Side-chain substitutions in a minibinder against a DevR family protein

The target was a CRISPR-associated autoregulator of the DevR family, from Clostridiaceae. Its site combined a helix near the C-terminus, the N-terminal segment, and nearby loops and strands. All structures and binding effects described here were predicted by computer, and none was measured in a laboratory.

Target sequence: MKILNENRFLNMAYFIEIIEGRLNGSSEQVETNRKTGFDNVSYVKKISGGRGIVSAPCQKFNIKRFMESNGLEISKKIKNGKKISISALPHKYVDEDIFGFMRADKDELTEEQYEKLDELEKKTLKKDGKKWVRNITKKRKSRFMMSPLVCTDYGKINLEWNIASTTGDSMPYCVETYSGIFEGISNLDINNISNFTVSNNEAEFRDYSDAEVNNKIVNEKELKISNKIKLDRIETCLRGLQYLSIQGNQNNHLTDTTPKFIILAEYSWGNNVFQGIIKKGGVDIQALAESLEDNDRFRISDIWIGVSRRIDNEKYKTLKEKLENEFNGMEYIHLGTVKQAFDGYLEYLKYSLDFEK

Starting binder, 82 residues: MDEEKAEEVKKLIKKIIKKIAKKGFSKKEVRRGIRSIMRRIARRLGISEEEVKEAVQSVKKDSSEDFEEAFEPIFELILEVL

The binder initially met the site through helices 1 and 2 and the loop between them. Helix 2 presented a row of arginines to acidic side chains and backbone on the target, while binder I16, F25 and I37 lay against target F355. Each step made substitutions in the parent sequence, meaning the best design so far, and was compared with it.

Step 1. The combination L12M, S36R, R39E and R40W ranked worse and was discarded. No reliable pose emerged. In the parent, L12 had touched target I3, S36 had hydrogen-bonded to target I300 and Y348, and R39 and R40 had formed salt bridges, the first with target D296 and the second with E6 and E356. Removing both positive charges plausibly hurt, but no single substitution could be blamed.

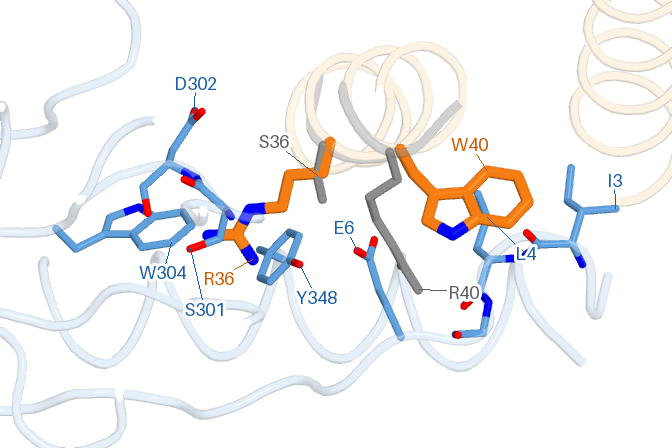
R40W and S36R laid onto the parent's pose near target L4, E6, D302 and Y348, with old side chains gray, new ones orange and target residues blue. In every panel, a dashed line is a polar contact in that particular model; the text goes by what most predictions agree on, which may be fewer bonds.

Step 2. I37Q, in helix 2, outperformed the parent by a wide margin in silico and was carried forward. Isoleucine had rested against target L4 and F355. Glutamine kept the F355 contact and both packed against and hydrogen-bonded to target Y351. A tyrosine offers a polar hydroxyl as well as a ring, and supplying a partner for it probably explained the gain.

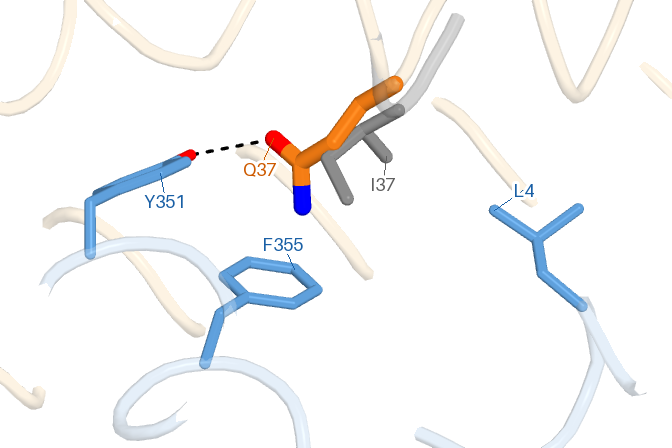
I37Q with target L4, Y351 and F355.

Step 3. Q37L was computed to be strongly unfavorable, so glutamine stayed. Leucine contacted target L4, Y351 and F355, but could not hydrogen-bond to the tyrosine. Binder K23 also lost its bond to the backbone of target D354. In this background, added hydrophobic contact apparently could not make up for a polar partner to Y351.

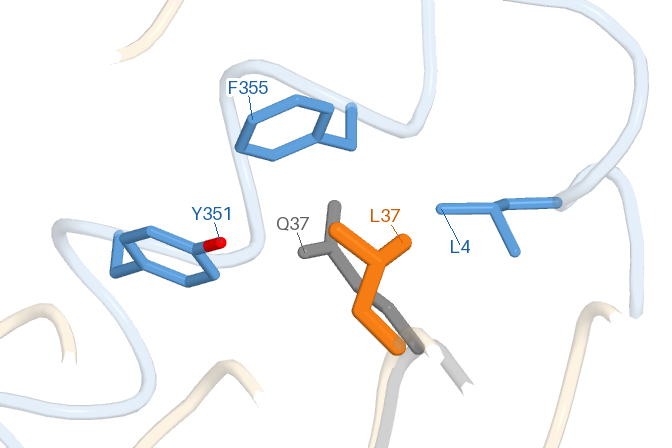
Q37L among target L4, Y351 and F355.

Step 4. With R39V in helix 2, the design ranked far worse and was set aside. It had no dependable pose. Arginine had paired with target D296 and hydrogen-bonded to the backbone of D296 and R299, despite the nearby positive charge of R299. A short, nonpolar valine could do neither, which suggested that this loop region needed a long hydrogen-bond donor.

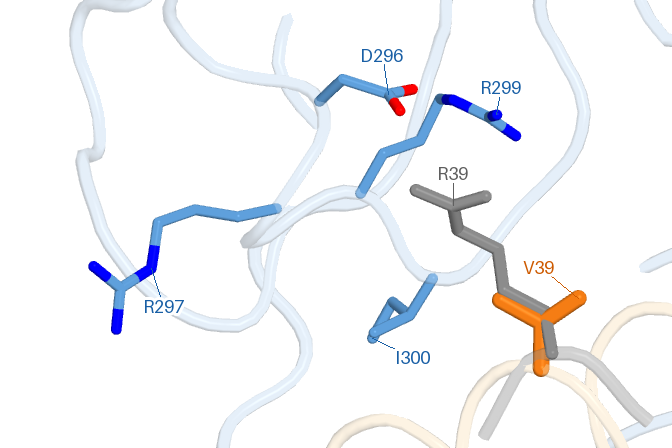
R39V beside target D296, R297, R299 and I300.

Step 5. Together, K19G, R32Y, R39L and I41K underperformed in silico and were not kept. The binder shifted on the target. Y32 lay along target E347, Y348, Y351 and S352, trading arginine's salt bridge with E347 for a hydrogen bond, and K41 reached target L4. However, G19 gave up lysine's bonds to the target's C-terminal backbone, and L39 held no stable contact. The losses may have outweighed the gains, though their separate effects were unresolved.

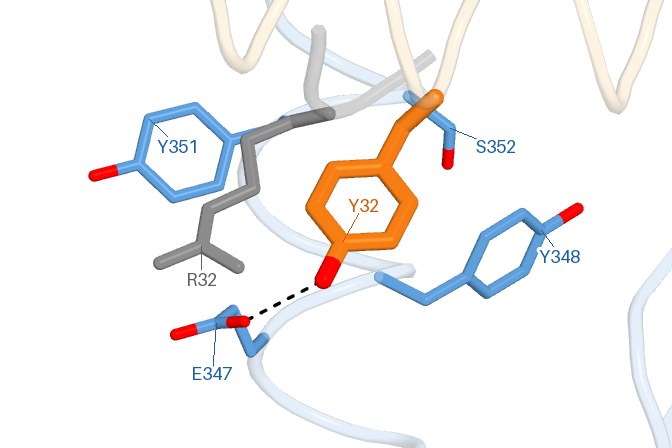
R32Y with target E347, Y348, Y351 and S352, the old binder laid onto the new pose.

Step 6. I20T, in helix 1, ranked better and joined I37Q in the parent sequence. Isoleucine had only grazed target Y351 and F355, whereas threonine packed against Y351 and hydrogen-bonded to it. Binder K19 also moved its backbone bonding from target F355 and K357 to D354. The improvement again seemed to come from a polar group beside the tyrosine.

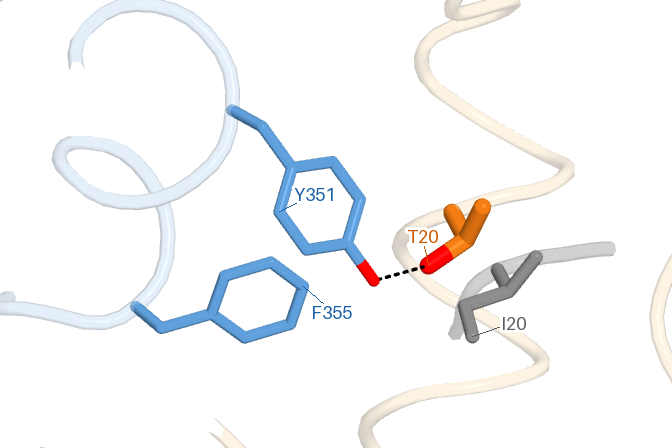
I20T next to target Y351 and F355.

Step 7. The set F25L, E29N, R32I and R44A was computed to be unfavorable and was dropped. L25 kept target Y351 but lost K350 and D354. N29 hydrogen-bonded to target E347 in place of glutamate's salt bridge with K350. I32 lay against target D302, W304, H334 and Y348 without arginine's polar bonds, and A44 touched target I3 without bonding to its backbone. The lost charge pairs were a possible cause, but this step could not isolate them.

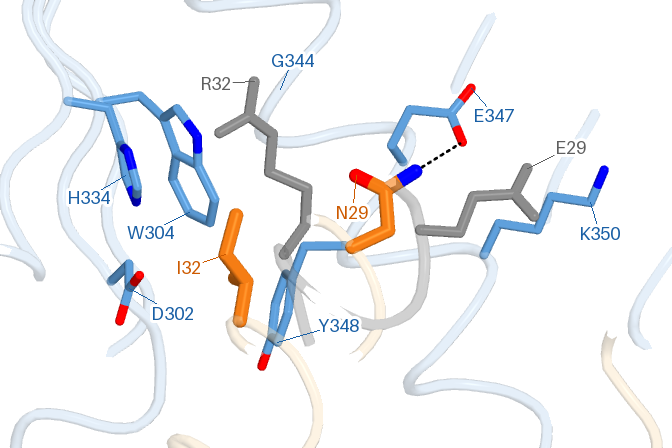
R32I and E29N near target W304, H334, E347, Y348 and K350.

Step 8. R32I alone ranked far worse, leaving the parent unchanged. Isoleucine preserved packing on target W304 and Y348, but the hydrogen bond to H334 and the salt bridge with E347 disappeared. Binder K28 picked up a salt bridge with E347, evidently without compensating. Arginine probably suited this spot because its chain could lie against aromatic rings while its charged tip reached polar partners.

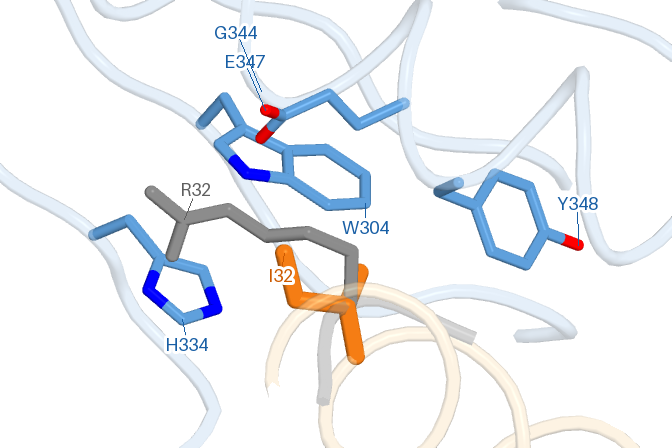
R32I among target W304, H334, E347 and Y348.

Step 9. The charge reversal E29K, in helix 2, underperformed severely in silico and was rejected. The variant could not be placed on the target with confidence. Glutamate had contacted target E347 and formed a salt bridge with K350. Lysine would have put like charges together at K350, a likely reason for the result.

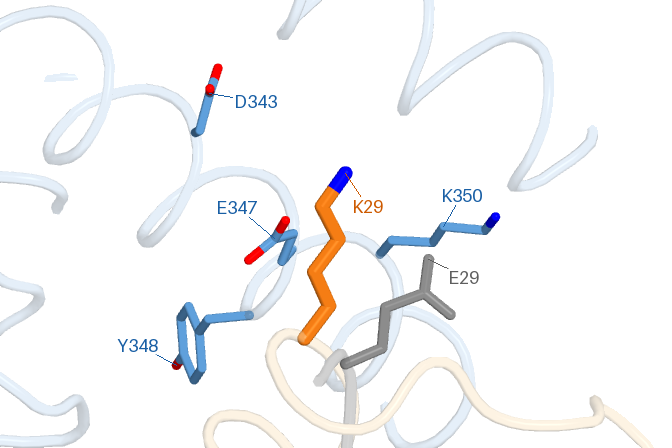
E29K laid onto the parent's pose near target E347, Y348 and K350.

Step 10. F25L, in the loop between helices 1 and 2, was computed to be highly unfavorable and was not retained. Its pose was uncertain. Phenylalanine had spanned target K350, Y351 and D354, a surface that the smaller leucine presumably covered less well. The contacts did not explain why F25L and R32I each cost more alone than the whole combination in step 7.

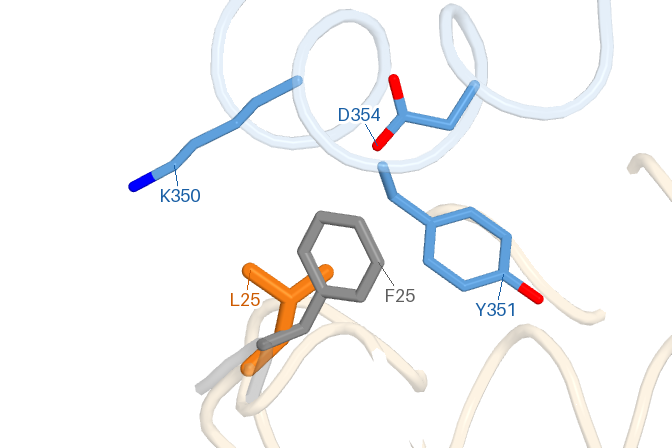
F25L with target K350, Y351 and D354.

Step 11. After G33L in helix 2, the design ranked much worse, and glycine remained. Glycine had made only faint contact with target Y348 and Y351, while leucine pressed against Y351, S352 and F355. Binder T20 lost its hydrogen bond to Y351, and K19 moved away from target D354. The added bulk appeared to disturb the fit of its neighbors.

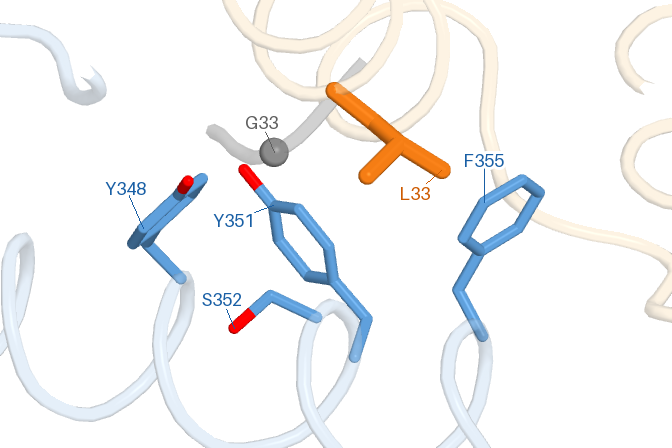
G33L facing target Y348, Y351, S352 and F355.

Step 12. K11E, Q37L, E68T and I74L together outperformed the parent in silico, and all were carried forward. Position 11 in helix 1 and positions 68 and 74 in helix 4 had no lasting target contact before or after. L37 added target L4 to the contacts with Y351 and F355. Unlike in step 3, the parent's Q37 no longer hydrogen-bonded to Y351, while T20 did, so leucine may have cost little here. The gain could not be assigned to any one substitution.

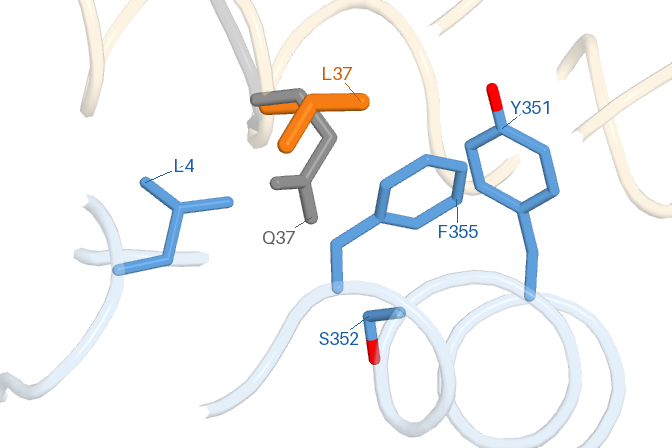
Q37L with target L4, Y351, S352 and F355.

Step 13. G33L, made in the new parent, was computed to be very unfavorable and was discarded. Leucine contacted target S352 and F355, and once more the bond from binder T20 to target Y351 vanished and K19 left D354. Seeing this with either glutamine or leucine at position 37 strengthened the inference that position 33 had little room.

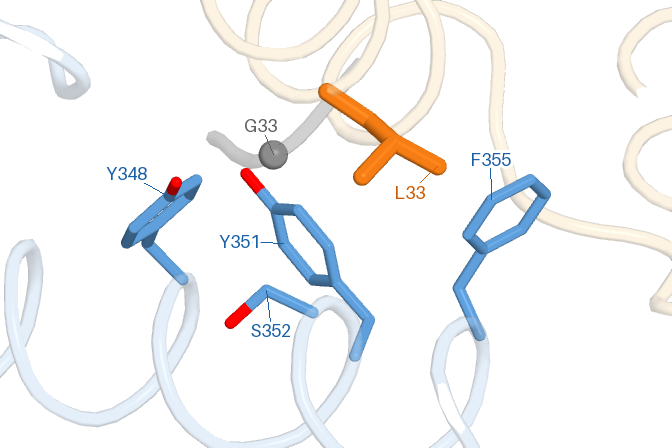
G33L near target Y348, Y351, S352 and F355.

Step 14. R32I in the same parent ranked far worse and was not adopted. As in step 8, isoleucine touched target W304 and Y348 but lost H334 and E347, with which binder K28 paired instead. Binder I34 also lost contact with target Y351. Hydrophobic packing alone again seemed insufficient at position 32.

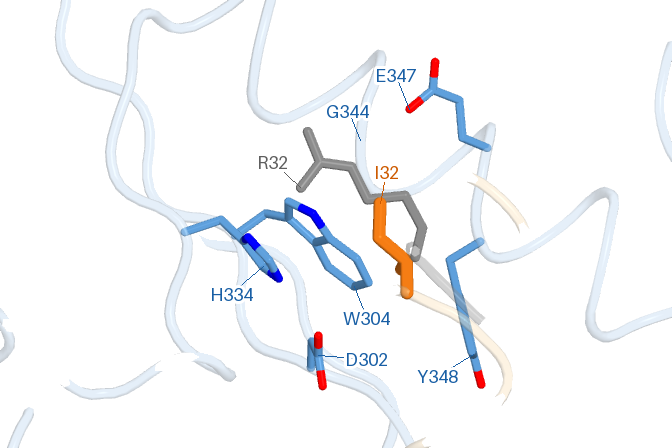
R32I beside target W304, H334, E347 and Y348.

The best design overall came from step 12 and carried K11E, I20T, I37L, E68T and I74L. It ranked far better than the starting binder, and its interface was predicted with confidence.

Final sequence: MDEEKAEEVKELIKKIIKKTAKKGFSKKEVRRGIRSLMRRIARRLGISEEEVKEAVQSVKKDSSEDFTEAFEPLFELILEVL

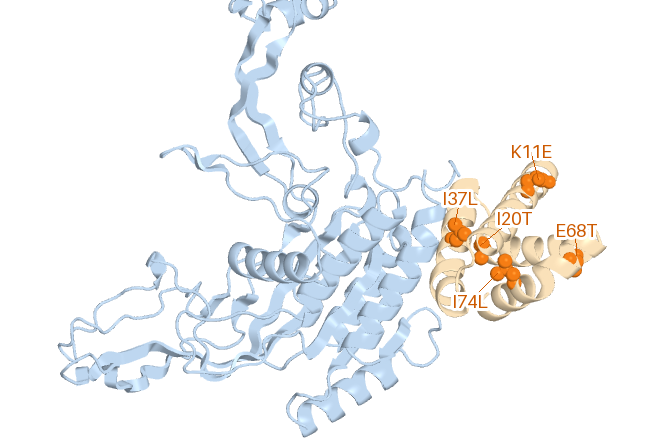
The final complex, with the target pale blue, the binder pale orange and side chains that differ from the start as orange spheres.

The predictions favored a binder that packed around target Y351 and also gave it a hydrogen-bond partner, either Q37 or T20. Leucine at binder position 37, against target L4 and F355, was accepted only in a design that also had T20 and three substitutions away from the interface. Nearby, the preferred residues were an aromatic F25 over the target helix and a glycine at position 33.

Around this center, the predictions favored long, charge-matched side chains: binder E29 for target K350, R32 for E347 and H334, and R39 for D296 and the adjacent backbone. Binder R35, R40, R43 and R44 also made polar contacts in the final model, but were never varied alone. The changes to avoid were bulk at position 33, a positive charge at 29, leucine at 25, short hydrophobic residues at 32 or 39, and any that left target Y351 without a polar partner.